# Side-chain preferences at the interface of a minibinder with an Erwiniaceae lysozyme

The target is a lysozyme from Erwiniaceae: MNISERGIDFIKAQEKLRLTAEKNEAGVWTLGYGHTESVHEGDSVTSEQADVLLISDLNKCAGLLRQKLGVPVTQNQFDALCSILHSVGPGQRGVKAGLIELKSGQPSTLLMFLNQGCYAAAAEQFGSWIYAGNGVVKTLITRREREKNLFLRPL

The starting design is a 64-residue minibinder: MSELTKQALHNVKVIREIIMKVEEYLGSGRKLDPQDKQNVEHNLALIQRYSEEVERLLKEIDEQ

A model of the two together, with the target as the first chain:
């Protein structure tokens, strides 16, 4: 399964387009639609290059989800999971929590419930990922609710 | 087993899994950063909500 065109449009609606690199609320350099890998101060992209970066990032997210999902998901669920994975990141054992793994190396609570087939319990975990920098971020609260609603949306 | 009993058991299972996850955060020996603390607090609120749902279901079972 791969992210749908509607899923890509959903993520574009949640992300500010940055044609020149800017620090996000966590102090991380970002470019395009939330791209952070190898971004430095002064970097710039065209709108077309931002789309290429987003599609590349989302293909990586989709690949990780295909590797780590142990249960069937709908297209809406897959798109919502790509959106939160793009926003939160996969995490890294010993370093930082993310959707794929926590600092312990164990899966996030969301991924744990999802792979148990507990879709309603997994949906309730979207709302826990609202912190960036030094506080709760209102734009993340809104995005997590939209992602949860997409995840719960019937086919 | 009745449908209400199945629903109550499902909520109890969810509570158990959440408790185990909170224990993992607290027992890891690692410092809780603010995101970890948010995850724990969110899960504690869910335990309360699921516990209330189990109580509601038990009252409905008594009314069958």
């Amino acid at each position: 399964m791969n992210i749908s065109e509607r899923g890509i449009d959903f993520i574009k609606a949640q992300e500010k387009l940055r044609l020149t690199a800017e620090k996000n609320e966590a102090g991380v350099w970002t470019l395009g639609y939330g791209h952070t890998e190898s971004v430095h101060e002064g970097d710039s992209v065209t709108s077309e290059q931002a789309d290429v970066l987003l599609i590349s990032d989302l293909n990586k997210c989709a690949g990780l989800l295909r590797q780590k999902l142990g249960v069937p998901v709908t297209q809406n669920q897959f798109d919502a999971l790509c959106s939160i994975l793009h926003s939160v990141g996969p995490g890294q054992r010993g370093v930082k929590a993310g959707l794929i793994e926590l600092k312990s190396g164990q899966p996030s609570t969301l991924l744990m419930f999802l792979n148990q087939g507990c879709y309603a319990a997994a949906a309730e975990q979207f709302g826990s990922w609202i912190y960036a920098g030094n506080g709760v971020v209102k734009t993340l609260i809104t995005r997590r609710e939209r992602e949860k609603n997409l995840f719960l949306r019937p086919l | 087993m009745s449908e209400l009993t199945k629903q109550a058991l499902h909520n109890v299972k969810v509570i158990r899994e959440i408790i185990m996850k909170v224990e993992e955060y607290l027992g890891s020996g690692r410092k809780l950063d603010p995101q970890d603390k948010q995850n724990v607090e969110h899960n504690l609120a869910l335990i309360q909500r699921y516990s209330e749902e189990v109580e509601r279901l038990l009252k409905e079972i008594d009314e069958q």

The site combines a helical surface of the target, bearing Thr109, Phe113, Glu124 and Ser128, with loops around Lys103 and Trp129. The binder's first helix lies against Phe113 and reaches Ser104, its connecting loop passes Lys103, and its second helix runs from Tyr131 to Glu124. Residues named here with numbers up to 64 are the binder's, and all higher numbers are the target's.

Structures and effects on binding alike come from computation, not measurement. Each mutant is made from the running best, initially the starting design, and its mutations are carried forward only where stated.

## The two helices and their connecting loop

The first mutant has glutamine in place of Glu24, which hydrogen-bonds to target Ser104 and rests against Gln106, and tryptophan in place of His42, which bonds to the Glu124 backbone and lies over Gly127 and Ser128. Under these mutations, predicted affinity goes down sharply. No reliable binding arrangement emerges, so the cause cannot be traced to either.

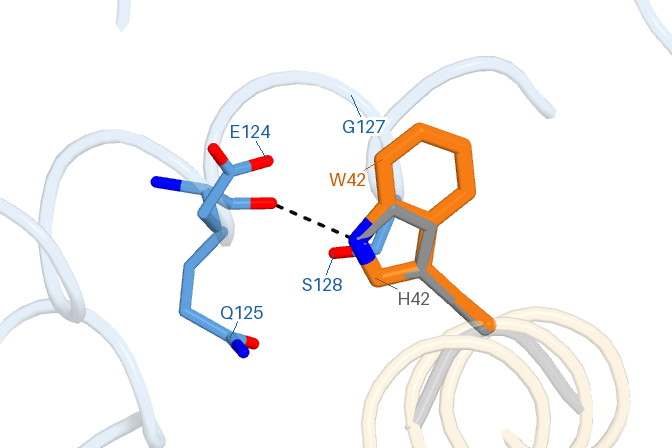
Tryptophan (orange) in place of His42 (gray), with target Glu124, Gln125, Gly127 and Ser128 in blue. In every panel, a dashed line is a polar contact in that particular model; a bond that most other predictions lack is treated as absent in the text.

Tryptophan is next placed at both Val14, which contacts target Phe113 and Ala121, and Asp36, which forms a salt bridge with Lys103. Predicted binding after this change is greatly reduced, and the complex cannot be modelled with confidence. Excess bulk and the removal of a charge pair are both plausible causes.

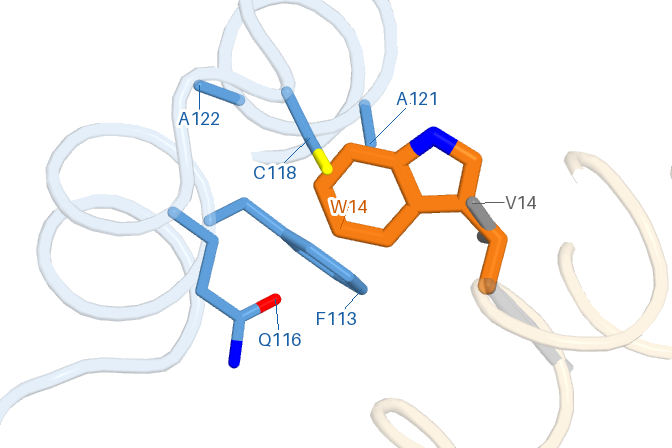
Tryptophan in place of Val14, overlaid on the earlier pose near target Phe113 and Ala121.

On the first helix, tryptophan in place of Lys21 accompanies asparagine in place of Glu24, the partner of target Ser104. Lys21 hydrogen-bonds to the Pro107 backbone and leans on Thr109. All told, this mutant is predicted to bind far more weakly. Its placement is uncertain, perhaps because neither replacement reproduces the reach and charge of the original.

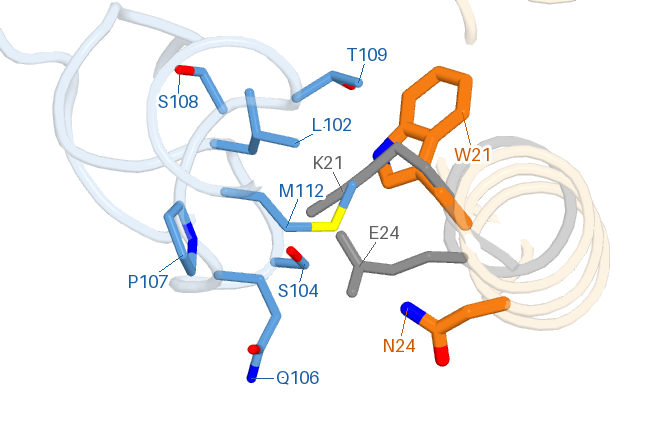
Tryptophan in place of Lys21 and asparagine in place of Glu24, overlaid on the earlier pose near target Ser104, Pro107 and Thr109.

Phenylalanine in place of Arg30, a loop residue that grazes target Lys103, comes with lysine in place of Leu46, which rests on Glu124. With the running best as the baseline, the pair greatly lowers computed affinity. Although lysine might seem suited to a neighbouring glutamate, there is no dependable structure to explain the result.

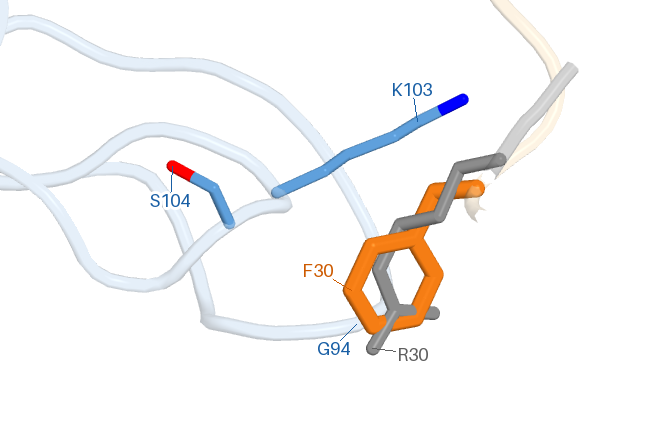
Phenylalanine in place of Arg30, beside target Lys103 and Ser104.

Early in the second helix, glycine in place of Pro34 and histidine in place of Gln38 alter residues that contact target Tyr131 and Ile130, respectively. Under these mutations, predicted affinity goes up substantially. His38 meets both Ser128 and Ile130, while Gly34 largely withdraws from Tyr131 and Gln35 gains packing and a backbone hydrogen bond there. At Lys103, Asp36 adds packing and Asp33 loses its salt bridge. The helix may now settle better against the target loop, and both mutations enter the running best.

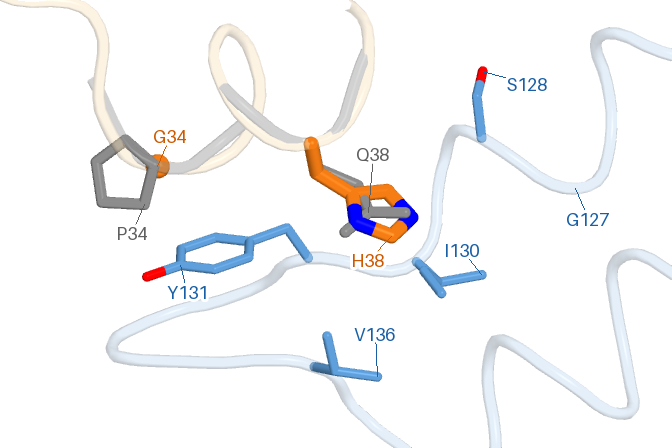
Histidine in place of Gln38 and glycine in place of Pro34, with target Ser128, Ile130 and Tyr131.

## The helical surface around Phe113 and Glu124

Methionine in place of Leu46, against target Glu124, is paired with phenylalanine in place of Tyr50, which only brushes Ala120, Ala121 and Glu124. Modelled binding after these mutations is much reduced. Conservative as both appear, the binder finds no convincing position, and the loss remains unexplained.

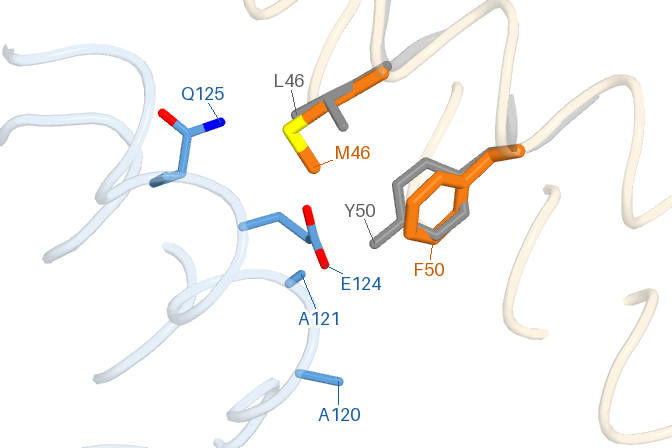
Methionine in place of Leu46 and phenylalanine in place of Tyr50, near target Ala121 and Glu124.

Alanine in place of Val14 and leucine in place of Glu17 change neighbours of target Phe113. Val14 also touches Ala121, and Glu17 hydrogen-bonds to Gln116. Overall, the mutant is expected to bind more weakly. Leu17 contacts Met112 and Phe113 but forfeits the hydrogen bond, while Ala14 no longer reaches Ala121, possibly leaving this nonpolar patch underfilled.

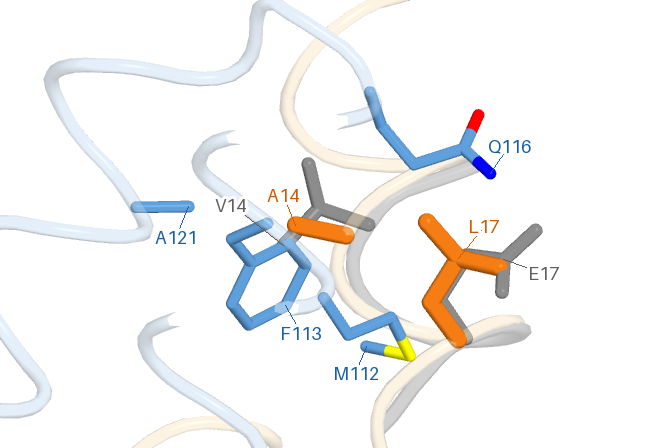
Leucine in place of Glu17 and alanine in place of Val14, with target Met112, Phe113 and Ala121.

Another mutant has leucine in place of Ile18, against target Phe113, and serine in place of Arg30, which now lies against Lys103. Relative to the running best, the pair raises predicted affinity. Both positions keep their partners, and Asn43 gains a hydrogen bond to Thr109. A subtle adjustment of fit may be responsible, though neither mutation can be credited alone. Both are carried forward.

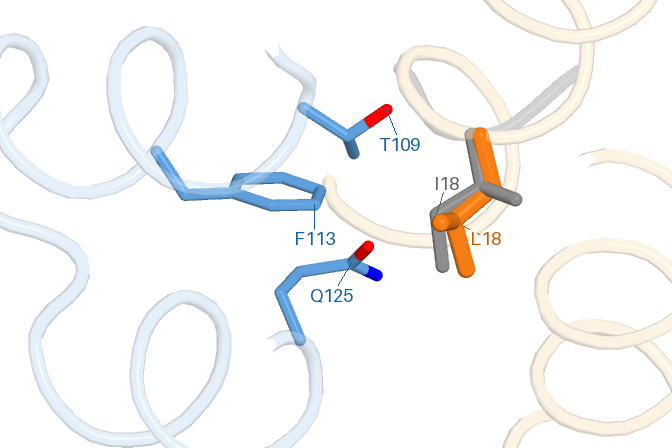
Leucine in place of Ile18, with target Thr109, Phe113 and Gln125.

Phenylalanine in place of His42 and alanine in place of Leu46 affect, respectively, a backbone hydrogen bond and a packing contact with target Glu124. Under this pair, computed affinity holds roughly steady. Phe42 spreads across Glu124, Gln125, Gly127 and Ser128, whereas Ala46 makes no lasting contact and Arg49 loses its salt bridge to Glu124. Broader aromatic packing may offset the losses.

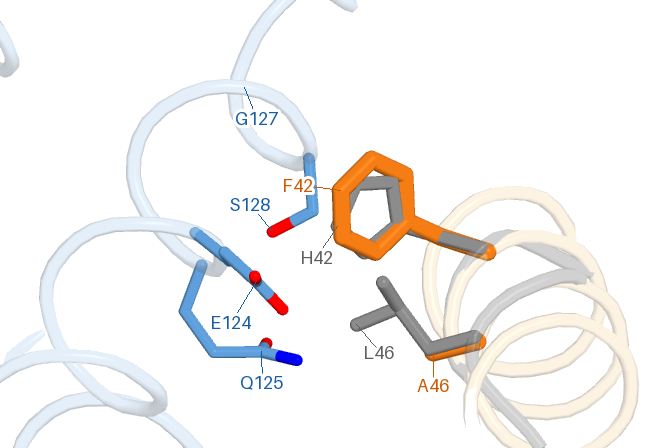
Phenylalanine in place of His42 and alanine in place of Leu46, facing target Glu124, Gln125, Gly127 and Ser128.

Methionine in place of Glu17, the partner of target Phe113 and Gln116, joins asparagine in place of Lys21, which bonds to the Pro107 backbone and lies along Thr109 and Met112. Predicted binding after the exchange is reduced. Met17 touches Met112, Phe113 and Gln116, while Asn21 keeps the lysine's packing partners but bonds to Thr109 instead. Asparagine is probably too short to reach Pro107, although the methionine may also contribute.

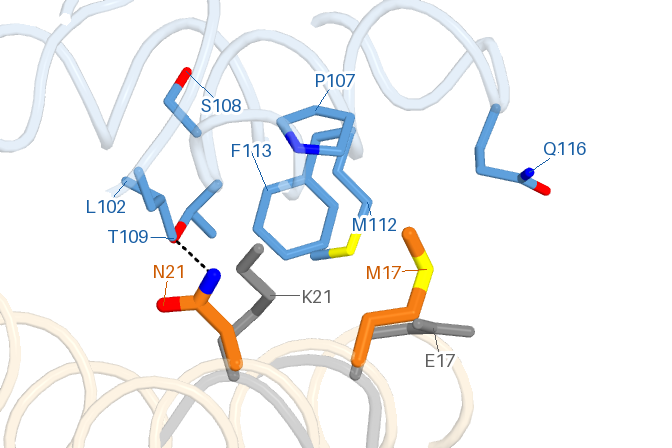
Asparagine in place of Lys21 and methionine in place of Glu17, with target Pro107, Thr109, Met112 and Gln116.

Leucine in place of Glu17, beside target Phe113 and Gln116, is now combined with alanine in place of Leu46, beside Glu124. All told, the mutant is predicted to bind about as well as the running best. Leu17 covers Met112, Phe113 and Gln116. Ala46 disengages, but Tyr50 packs against and hydrogen-bonds to Glu124, and His42 reaches Gln125, perhaps in compensation. This tolerance of Leu17 suggests that Ala14 was the costlier half of their earlier pairing.

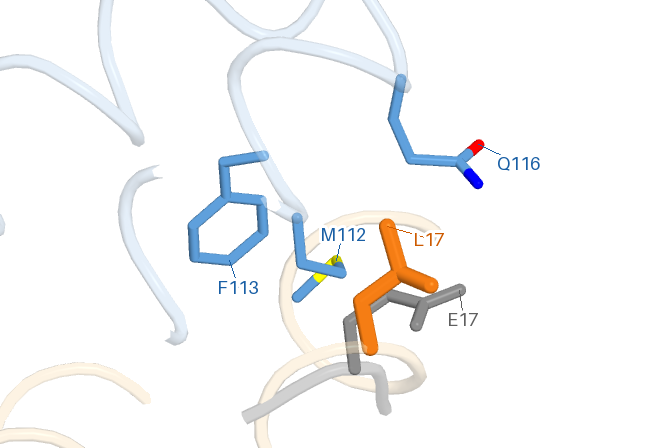
Leucine in place of Glu17, against target Met112, Phe113 and Gln116.

On the second helix, histidine in place of Asn43, which hydrogen-bonds to target Thr109 and Gln125, accompanies lysine in place of Arg49, which pairs with Glu124. Against the running best, these mutations keep modelled affinity near baseline. His43 gives up Gln125 but bonds to and rests on Thr109, and Lys49 preserves the salt bridge, so the chemistry appears largely conserved.

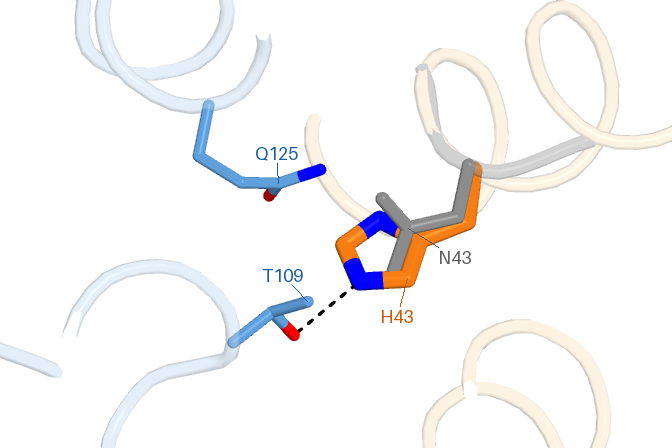
Histidine in place of Asn43, with target Thr109 and Gln125.

## The loops around Ser104 and Trp129

Lysine in place of Glu24, at target Ser104 and Gln106, comes with isoleucine in place of Gln35, which bonds to the backbones of Ser128 and Tyr131 and lies against Trp129 and Tyr131. Under these mutations, predicted affinity falls steeply, and no trustworthy complex results. Either the charge reversal or isoleucine's inability to make side-chain hydrogen bonds could be responsible.

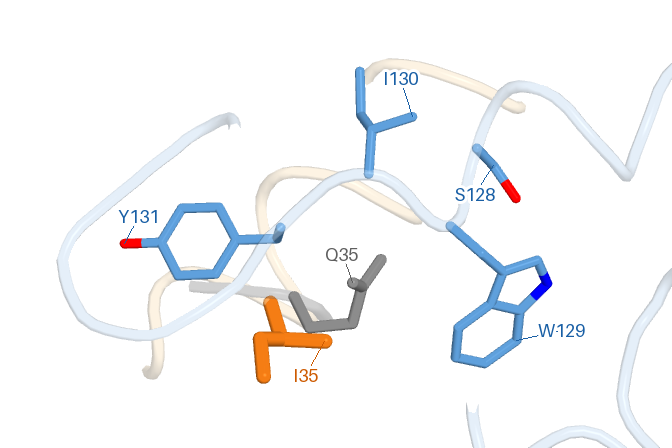
Isoleucine in place of Gln35, overlaid on the earlier pose near target Ser128, Trp129 and Tyr131.

Arginine in place of Gln35 and isoleucine in place of Asn39 both change hydrogen-bonding partners of target Ser128. Computed binding after these mutations is reduced. Arg35 stays against Trp129 and Tyr131 but bonds to the Ala97 backbone, and Ile39 offers only packing against Ser128 and Trp129. His38 loses contact with Ser128, and Glu24 its bond to Ser104. The original amides probably match this polar surface better.

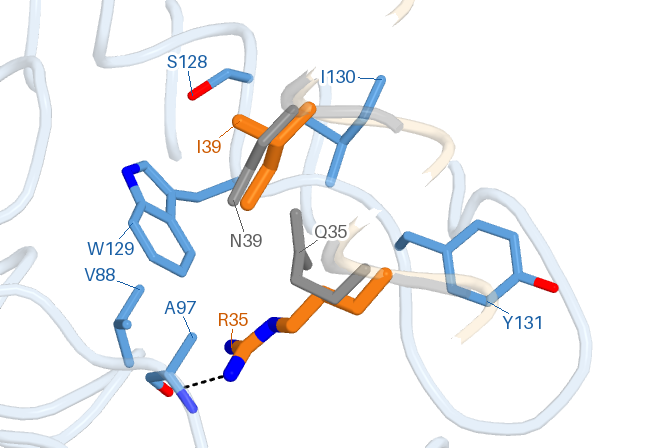
Arginine in place of Gln35 and isoleucine in place of Asn39, with target Ala97, Ser128, Trp129 and Tyr131.

Valine in place of Met20, which skims target Met112, is paired with tyrosine in place of Glu24, at Ser104 and Gln106. Overall, this mutant is expected to bind far more weakly. Val20 has no persistent partner, and Tyr24 retains only Gln106. An aromatic ring may fit this polar loop poorly, though its effect is not isolated.

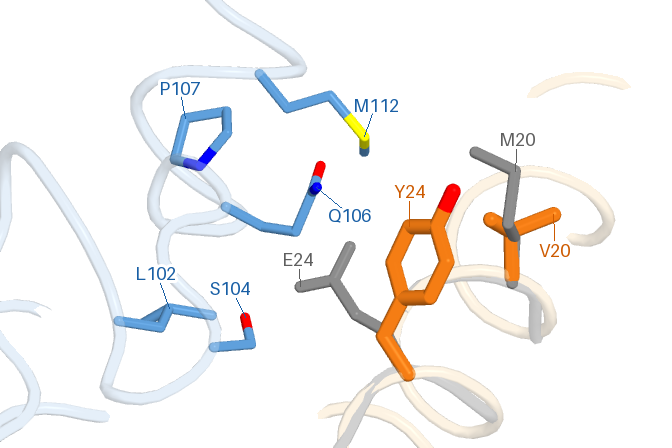
Tyrosine in place of Glu24 and valine in place of Met20, near target Ser104, Gln106 and Met112.

Valine in place of Glu24, facing the same loop, joins tyrosine in place of Asp33, whose salt bridge to target Lys103 is present again in the running best. From that baseline, the pair greatly lowers predicted affinity. Val24 touches only Gln106 and Tyr33 disengages, although Glu17 gains contact with Met112. Removing both acids near Lys103 plausibly weakens the electrostatic match.

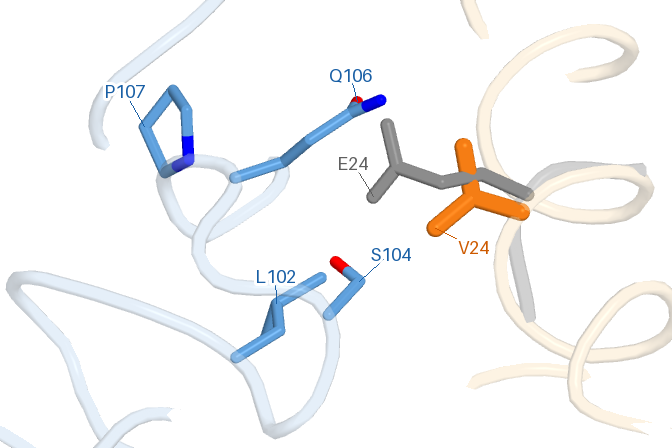
Valine in place of Glu24, beside target Ser104 and Gln106.

Glutamate in place of Gln35 and phenylalanine in place of His42 alter residues that bond to the target backbone, the former at Ser128 and Tyr131, the latter at Glu124. Under these mutations, modelled affinity drops sharply. Phe42 packs as it did before, but Glu35 merely rests on Tyr131. Asn39 and Asn43 lose their bonds to Ser128 and Thr109, respectively, and His38 trades packing on Ser128 for a backbone bond. Since Phe42 was tolerated alongside Ala46, suspicion falls on glutamate, whose carboxylate cannot donate hydrogen bonds.

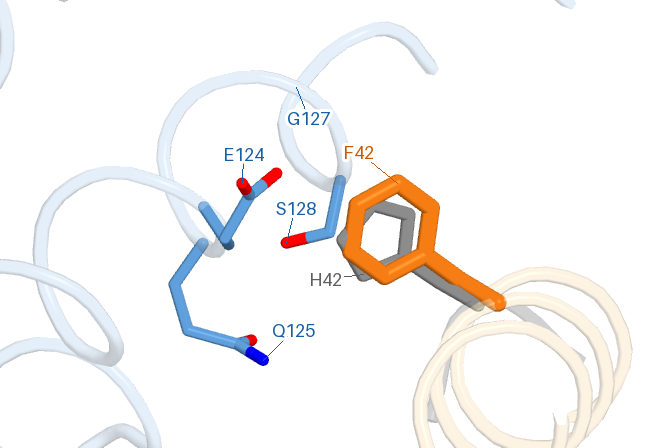
Phenylalanine in place of His42, over target Glu124, Gln125, Gly127 and Ser128.

Leucine in place of Glu17, at target Phe113 and Gln116, is combined with aspartate in place of Tyr25, which leans on Leu102. Predicted binding after these mutations is essentially unchanged. Leu17 again covers Met112, Phe113 and Gln116, while Asp25 scarcely reaches Leu102. Glu24 loses its bond to Ser104, but Ser28 now contacts that residue and Gln35 bonds to the Ile130 backbone, which may compensate.

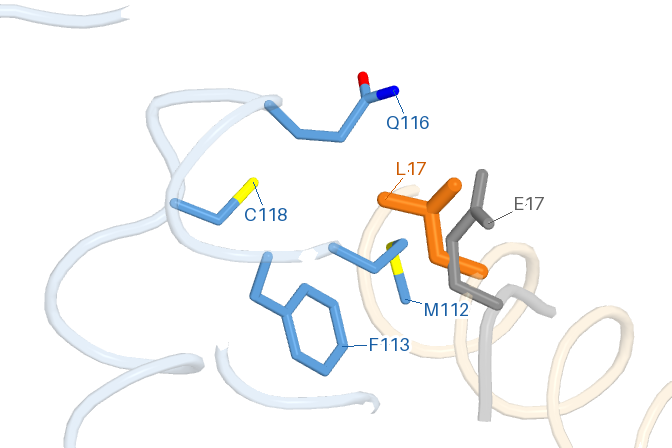
Leucine in place of Glu17, with target Met112, Phe113, Gln116 and Cys118.

## The interface as a whole

The best design overall carries Leu18, Ser30, Gly34 and His38, and is predicted to bind far more strongly than the start, through a confidently modelled interface: MSELTKQALHNVKVIRELIMKVEEYLGSGSKLDGQDKHNVEHNLALIQRYSEEVERLLKEIDEQ

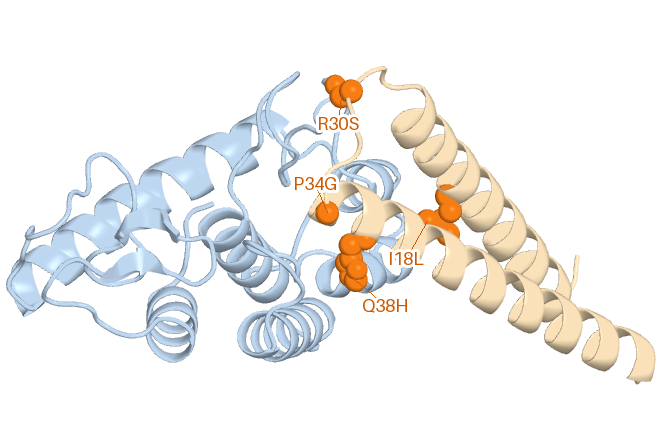
The final complex, with the target pale blue, the binder pale orange and side chains that differ from the start as orange spheres.

Because the mutations come in pairs, preferences at single positions remain inferences. On the first helix, the predictions favor aliphatic side chains against target Phe113, as with Val14 and Leu18, a long hydrogen-bond donor such as Lys21 toward Pro107, and glutamate at position 24. Every mutant replacing Glu24 fares far worse, although its bond to Ser104 can be lost without a net cost. Near target Lys103, the favored design combines a small Ser30 with the acids Asp33 and Asp36.

On the second helix, the predictions favor Gly34 together with His38, and the neutral amides Gln35 and Asn39 along the target's Ser128 to Tyr131 segment. Positions 17, 25, 42, 43, 46 and 49 accept certain replacements without evident gain. They argue against the tested combinations that bring tryptophan into the interface, shorten Val14 or Lys21, put lysine or methionine at position 46, or replace Glu24 or Gln35.